A binder for this site on pyrimidine/purine nucleoside phosphorylase faces a largely polar surface of strands and loops. Asparagines, serines, lysines and exposed backbone offer hydrogen bonds, but water competes for them, and the nonpolar side chains are scattered among these groups. The binder here is a helical minibinder of 89 residues.

Target sequence: MSTQFDQVSVIKKANIYFDGKCVSHSVLFADGTKKTIGVIFPSTLKFNTGAAEIMELNAGKCRIRLAGATDWETYEGGQQFNVPANSSFDIETIDTLDYVCHFV

Starting binder sequence: NNLSAYKPLSAAEIRAQFENFENWVREYVEAAPRMSAQEKEDQEEFIRSYLANFRKRIAVQSPARKRLKRRLLRRMRRQYRRAVKRVHQ

Co-folded model of the target and the binder:
Amino acid sequence: MSTQFDQVSVIKKANIYFDGKCVSHSVLFADGTKKTIGVIFPSTLKFNTGAAEIMELNAGKCRIRLAGATDWETYEGGQQFNVPANSSFDIETIDTLDYVCHFV
Amino acid sequence: NNLSAYKPLSAAEIRAQFENFENWVREYVEAAPRMSAQEKEDQEEFIRSYLANFRKRIAVQSPARKRLKRRLLRRMRRQYRRAVKRVHQ
């Protein structure tokens, strides 16, 4: 993937979750798609999903457990993981994550 | 694998999505007194996104699954409206 988005609109108001543990900005593309770019600080959080997501990690380290799974999976910068639509996942962030969230 | 987005859901999977929604709304109501106005607004936007996606995918289901999803969607919308009222009272 490229390291930058070109010719996009960035929504000025930040998305702030979990008392500041997760912060992102929404990015709007000319074709009408939306993504978010953000950070997740060290924490253990639960996220709920509407649309399916691809979490692209630029840096950091975490463990993920999708709804219904018993085992955690470890991910680092340079990797990505998928989250099903209308579901949830637990995330234990070990080193601050720097990510792009793609909605599918 | 990547093909899950095209697969019609079983009744069990649809009910699991409903249960996840119920748990989320309950958790939201419990946490809301400690949230900022911005956090509440963001949570509600995400819950509405969940509802929209749940509704959008009805069309790819069998007739029996469509009936199940529509019934559960009505319940989800009712639960959400009550939750929002409680949070903002």
């Amino acid at each position: 993937m490229s390291t930058q988005f070109d010719q996009v609109s960035v929504i000025k108001k930040a998305n702030i979750y979990f008392d500041g543990k997760c912060v992102s900005h929404s990015v709007l593309f000319a074709d009408g798609t939306k993504k978010t770019i953000g950070v997740i600080f060290p924490s253990t959080l639960k996220f709920n999903t509407g649309a399916a997501e691809i979490m692209e990690l630029n840096a950091g380290k975490c463990r993920i457990r999708l709804a219904g799974a018993t085992d955690w999976e470890t991910y680092e910068g340079g990797q990505q993981f998928n989250v099903p639509a209308n579901s949830s996942f637990d995330i234990e962030t070990i080193d601050t994550l720097d990510y792009v969230c793609h909605f599918v | 694998n990547n093909l899950s987005a095209y697969k019609p859901l079983s009744a069990a999977e649809i009910r699991a999505q409903f249960e996840n929604f119920e748990n989320w709304v309950r958790e939201y109501v419990e946490a809301a007194p400690r949230m900022s106005a911005q956090e509440k607004e963001d949570q509600e936007e995400f819950i509405r996104s969940y509802l929209a996606n749940f509704r959008k995918r009805i069309a790819v289901q069998s007739p029996a699954r469509k009936r199940l999803k529509r019934r559960l969607l009505r319940r989800m919308r009712r639960q959400y409206r009550r939750a929002v009222k409680r949070v903002h009272q």

All structures are computed, so every effect on binding is a prediction rather than a measurement. Each variant is made from, and compared with, the reference, meaning the best design so far. Edits always refer to binder residues.

## Variant 1: Q38F and Y50H

Problem: Could Q38F and Y50H, both in helix 2, weaken the interaction with the target?

Solution: Yes, they are predicted to weaken it. In the reference, Q38 rests against target K13 and hydrogen-bonds to the A14 backbone, while Y50 lies across target T49, G50 and N86 and hydrogen-bonds with N86. Phenylalanine lacks glutamine's polar amide, and histidine covers less surface than tyrosine. Either could matter, but the variant has no reliable pose. Both edits are dropped.

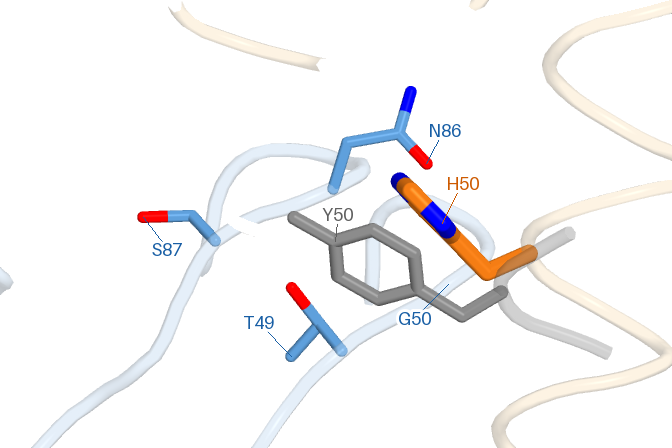
Y50H beside target T49, G50, N86 and S87, with the old side chain gray, the new one orange and target residues blue. In every panel, a dashed line is a polar contact in that particular model; the discussion ignores those that don't recur across predictions.

## Variant 2: Y50N

Problem: Briefly, what does Y50N alone do to binding?

Solution: It impairs predicted binding, and the binder cannot be placed with confidence. Asparagine can still form hydrogen bonds, so the likely loss is the reach and breadth of the ring over target T49, G50 and N86. Y50 stays.

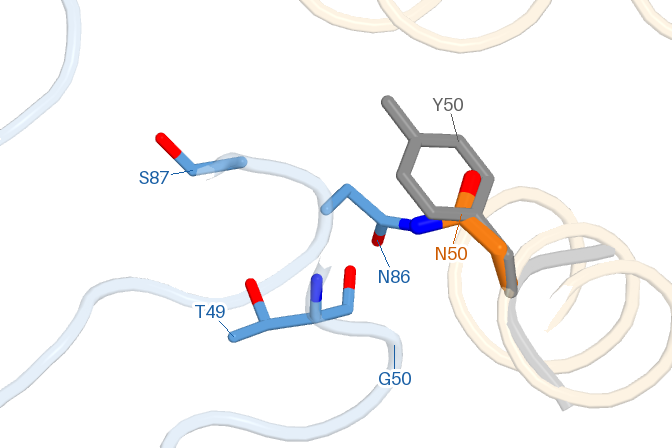
Y50N laid onto the reference pose, near target T49, G50, N86 and S87.

## Variant 3: F54T

Problem: F54T, in helix 2, would impair recognition of the target. True?

Solution: True, recognition is expected to suffer. F54 only grazes target N86, yet with threonine no dependable pose emerges. That light contact hardly explains the result; the small, branched threonine may support the helix or its packing less well. F54 stays.

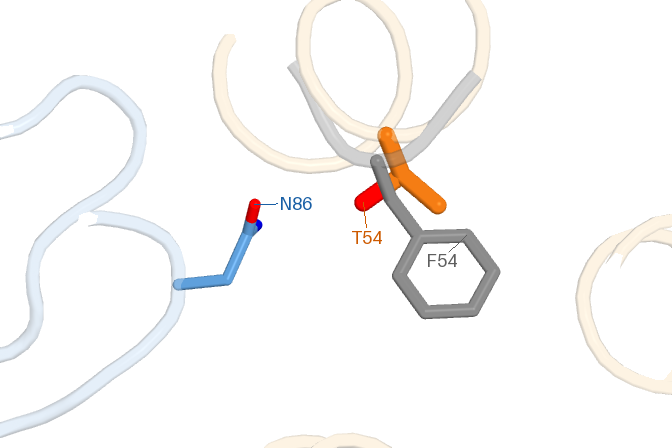
F54T laid onto the reference pose, beside target N86.

## Variant 4: N53S

Problem: Could N53S, in helix 2, weaken the interaction?

Solution: Unlikely; it is predicted to strengthen it. Like asparagine, serine touches target G50 and hydrogen-bonds to the G50 backbone and to N86, but it no longer presses against N86. The shorter side chain may supply the same bonds with less crowding between the target's loops. N53S is carried forward.

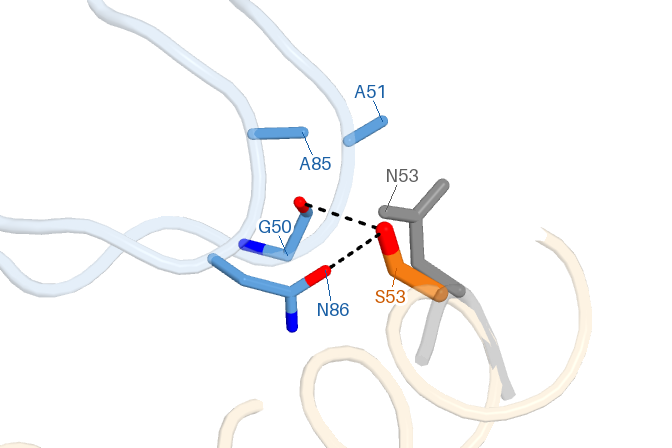
N53S among target G50, A51, A85 and N86.

## Variant 5: L3S and W24F

Problem: In brief, how do L3S and W24F affect binding?

Solution: They greatly impair predicted binding, leaving no trustworthy pose. L3, in a binder loop, has no steady target contact, whereas W24 in helix 1 lies against target N48. Shrinking that broad ring is a plausible cause, though an effect of L3S cannot be excluded. Neither is kept.

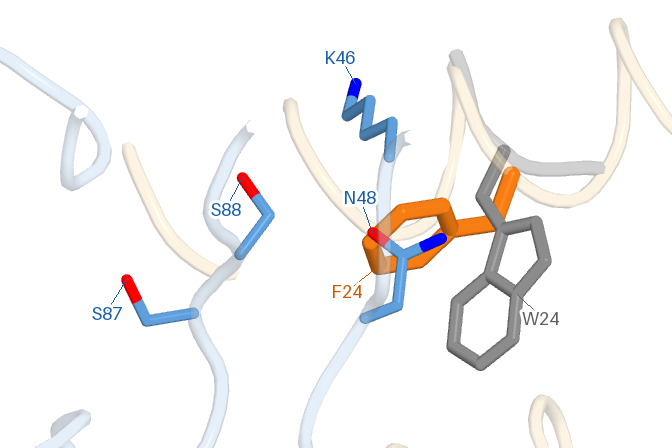
W24F laid onto the reference pose, near target K46, N48, S87 and S88.

## Variant 6: S49D

Problem: S49D, in helix 2, would impair recognition. True?

Solution: Not true; recognition is predicted to improve. Serine and aspartate both just brush target G50, so the contacts do not explain why the acidic side chain helps. S49D joins the reference.

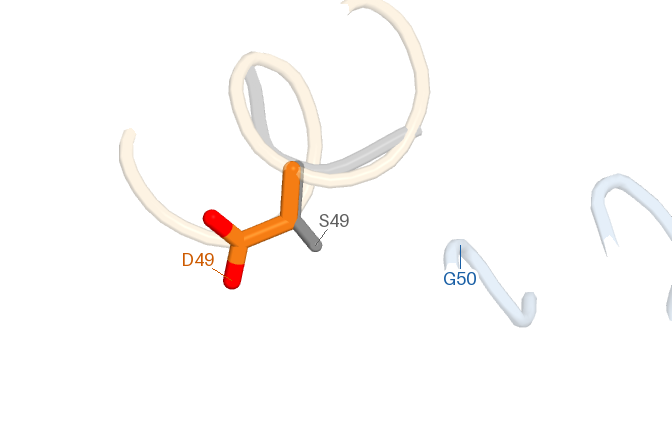
S49D beside target G50.

## Variant 7: N20L and F54D

Problem: Could N20L and F54D weaken the interaction?

Solution: Yes, the predicted weakening is large. In the current reference, N20 in helix 1 hydrogen-bonds to target N48, and F54 leans on target N86 while bonding to it through its own backbone. Leucine's side chain cannot hydrogen-bond, and aspartate puts charge where a ring was. The pose becomes uncertain, either edit could be responsible, and both are dropped.

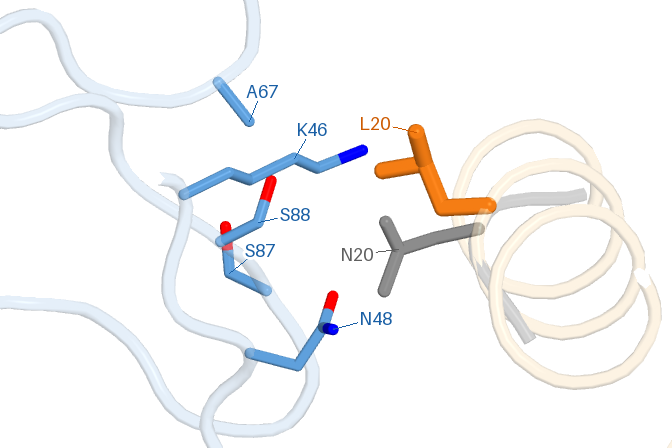
N20L laid onto the reference pose, near target K46, N48, S87 and S88.

## Variant 8: D42N and F46Q

Problem: Briefly, what do D42N and F46Q, both in helix 2, do to binding?

Solution: They improve predicted binding. D42 scarcely reaches target I16, whereas N42 hydrogen-bonds to its backbone, and Q46 keeps the contact that F46 makes with target Y17. An amide can donate as well as accept hydrogen bonds, which may suit this exposed strand, though neither edit is tested alone. The gain comes despite binder E39 moving near the like-charged target D19. Both edits are carried forward.

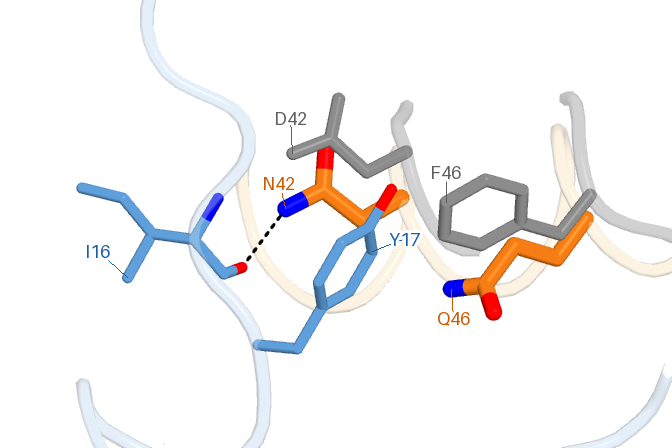
D42N and F46Q beside target I16 and Y17.

## Variant 9: N20H and S53N

Problem: N20H and S53N would impair recognition. True?

Solution: True, predicted recognition falls sharply. H20 still bonds to target N48, and N53 keeps the bonds to target G50 and N86 while also touching A51. However, binder Y50 loses target T49, and binder F54 loses its hold on N86. The larger side chains may displace their neighbors, consistent with the earlier preference for S53. Neither is kept.

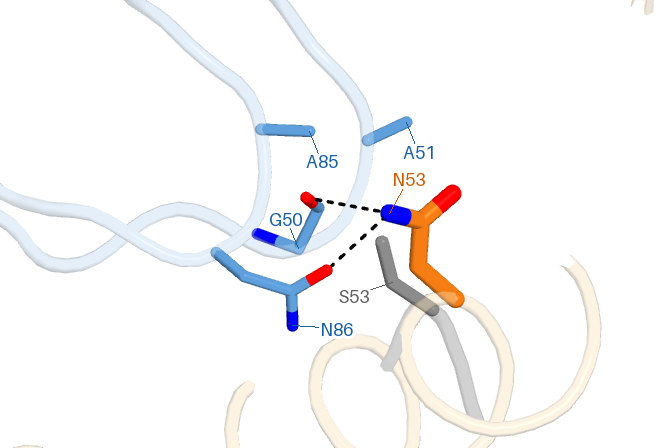
S53N among target G50, A51, A85 and N86.

## Variant 10: Q17Y

Problem: Could Q17Y, in helix 1, weaken the interaction?

Solution: Yes, it is expected to weaken it greatly. Q17 sits against target N86, and the tyrosine variant has no reliable pose. With binder Y50, S53 and F54 also gathered around N86, a rigid ring may fit less easily than flexible glutamine. Q17 stays.

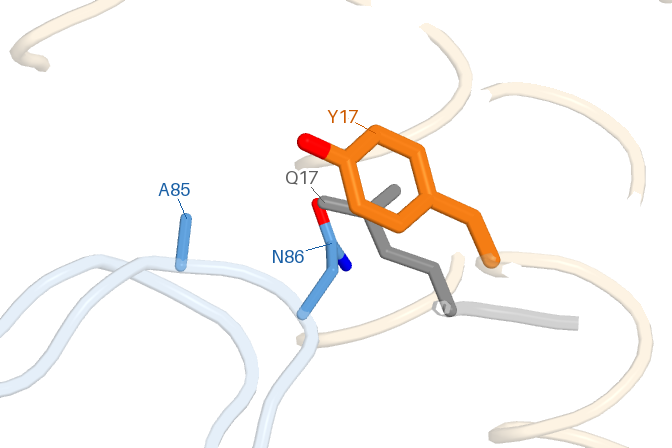
Q17Y beside target A85 and N86.

## Variant 11: S4L and Y50L

Problem: In short, how do S4L and Y50L affect binding?

Solution: They severely impair modeled binding, and the binder's placement becomes uncertain. S4, in a binder loop, makes no lasting target contact. Leucine at 50 removes both the ring that meets target T49 and N86 and the hydroxyl available to the N86 backbone. That is the likelier cause, given Y50N, but the edits are not separated. Both are dropped.

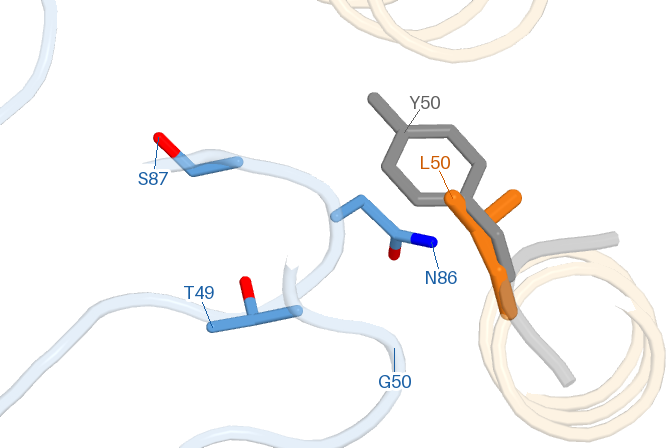
Y50L near target T49, G50, N86 and S87.

## Variant 12: N20Y and W24Y

Problem: N20Y and W24Y would impair recognition. True?

Solution: True, and the predicted loss is large. Y20 keeps a bond to target N48 and spreads over K46, N48 and S88, while Y24 still meets N48. Binder Q38 and E39 gain contacts around target I16, but binder Y50, F54 and R57 no longer rest against target T49, N86 and A85, respectively. The binder may shift, gaining at one end what it loses more dearly at the other. Neither edit is kept.

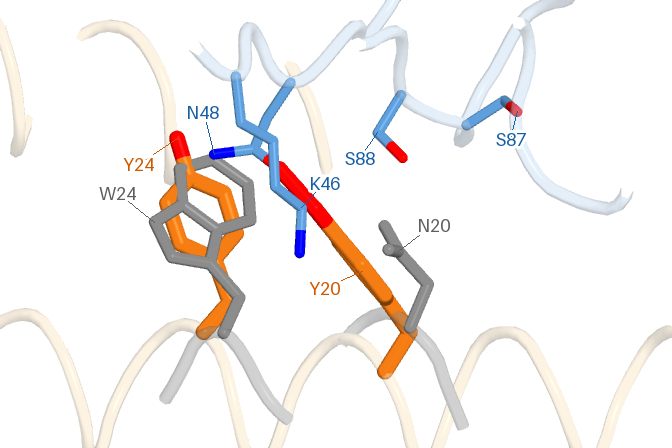
N20Y and W24Y near target K46, N48, S87 and S88.

## Variant 13: S53H and F54H

Problem: Could S53H and F54H weaken the interaction?

Solution: Yes, they are predicted to weaken it greatly, with no dependable pose. Histidine may be too bulky where S53 bonds to target G50 and N86, and too polar to replace F54 against N86. Their separate effects are unknown, and the reference stands.

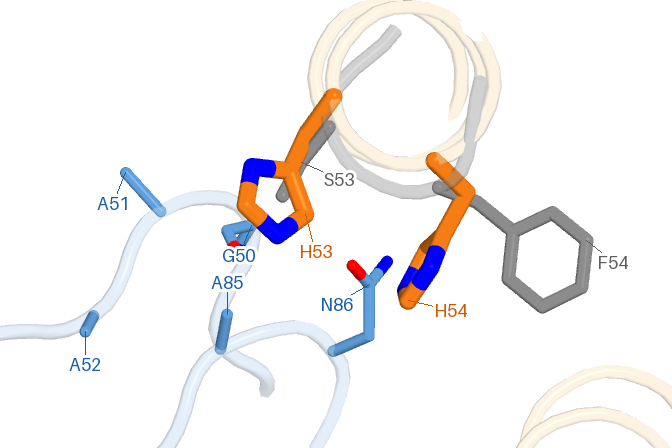
S53H and F54H laid onto the reference pose, near target G50, A51, A85 and N86.

## Variant 14: Q17Y and N20E

Problem: Briefly, what do Q17Y and N20E do to binding?

Solution: They strongly impair predicted binding. Y17 still touches target N86, but E20 gives up the bond to target N48 and merely skims S88. Binder Y50 loses target T49 and its bond to the N86 backbone, and binder F54 no longer leans on N86. New contacts at target I16 and D19 apparently do not compensate. Q17Y is damaging alone, so the share due to N20E is unclear. Both are dropped.

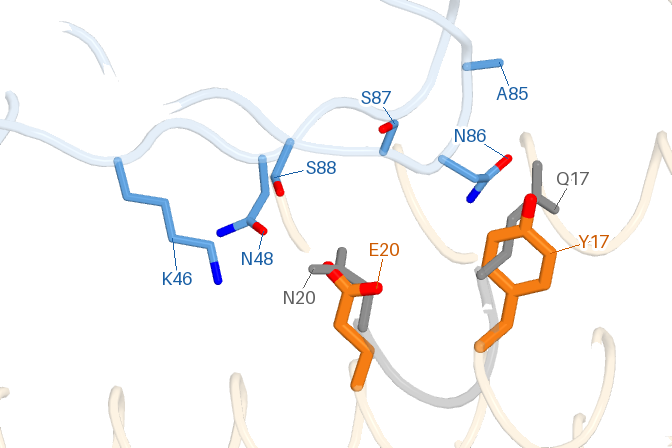
N20E and Q17Y near target K46, N48, N86 and S88.

## Variant 15: Y50N and S53Y

Problem: Y50N and S53Y would impair recognition. True?

Solution: True, recognition is expected to decline. N50 hydrogen-bonds to target N86 and the T49 backbone but lacks the ring's packing. Y53 covers target G50 and A51 but loses serine's hydrogen bonds. Binder F54 and R57 also lose contacts, while binder N20 gains target S87 and binder E27 forms a salt bridge with target K46. Swapping the large and small side chains seems to suit neither position, and the reference stands.

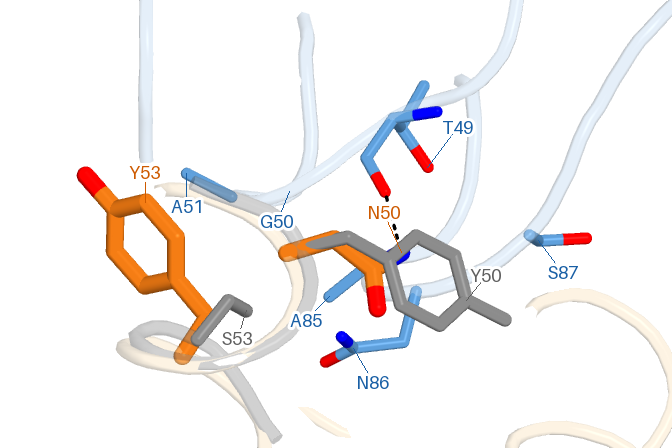
Y50N and S53Y near target T49, G50, A51 and N86.

## Variant 16: N23E and R57G

Problem: Could N23E in helix 1 and R57G in helix 2 weaken the interaction?

Solution: Unlikely; they are predicted to strengthen it. N23 has no steady target contact, and E23 only grazes target K46. Glycine gives up R57's contact with target A85 and its bond to the V104 backbone, but binder loop residues A5 and Y6 now settle against V104 and A85, respectively. Removing the long arginine may make room for them. Binder E39 also gains a bond to the target D19 backbone. Both edits are carried forward.

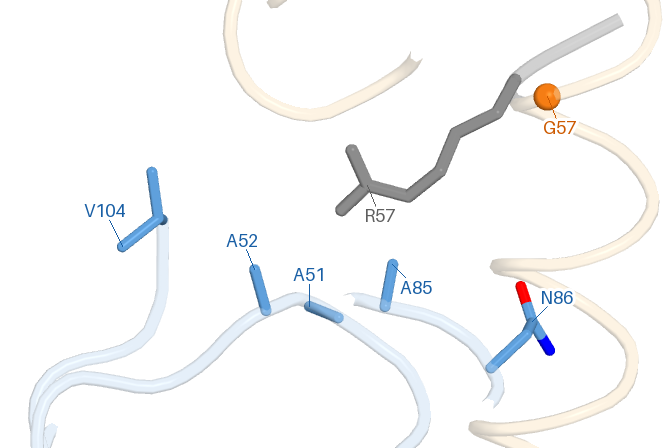
R57G near target A51, A85, N86 and V104.

## Variant 17: E23N

Problem: In brief, how does E23N affect binding?

Solution: It has essentially no predicted effect. The faint contact with target K46 disappears, and binder E45 gains a salt bridge with target K34. Since undoing N23E changes so little, R57G probably accounts for the preceding gain. The reference keeps E23.

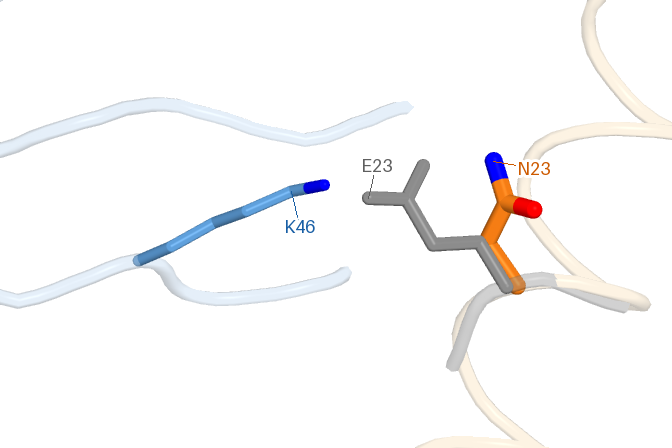
E23N beside target K46.

## The resulting design

Variant 16 is the best overall, carrying N23E, D42N, F46Q, S49D, N53S and R57G. Its predicted binding is far better than that of the starting binder, and its interface is modeled with confidence.

Final binder sequence: NNLSAYKPLSAAEIRAQFENFEEWVREYVEAAPRMSAQEKENQEEQIRDYLASFRKGIAVQSPARKRLKRRLLRRMRRQYRRAVKRVHQ

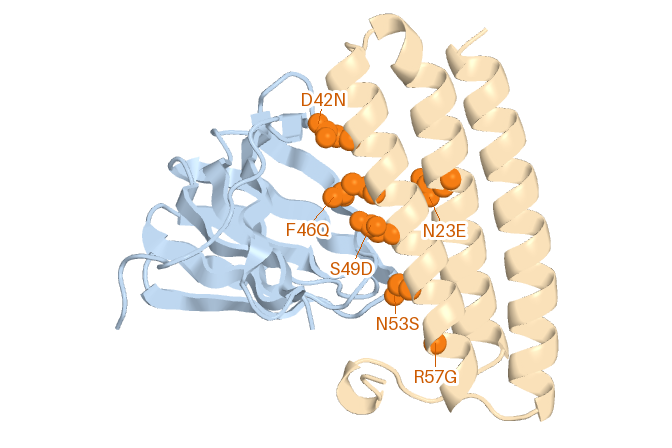
The final complex, with the target pale blue, the binder pale orange and side chains that differ from the start as orange spheres.

## What does this target want from a binder?

The predictions favor a close fit around target N86 and the neighboring T49 and G50. On the binder, that means flexible glutamine at 17, tyrosine at 50, a small hydrogen-bonding serine at 53 and phenylalanine at 54. Glycine at 57 appears to let binder A5 and Y6 reach target V104 and A85. Aspartate is favored at 49, for reasons the contacts do not show.

Along the target's strands, the predictions favor binder N20 and W24 against target N48, although their replacements are only tested alongside other edits. They also favor the amide pair N42 and Q46 facing target N15 to Y17. Binder Q38, E39 and E41 complete that end of the modeled interface, with bonds to the target backbone and a salt bridge to target K13. Binder position 23 accepts either asparagine or glutamate.

The predictions argue against tyrosine at 17, anything larger than serine at 53, and trading away the rings of Y50 and F54. They also disfavor edits that add contacts elsewhere while loosening the fit around target T49 and N86.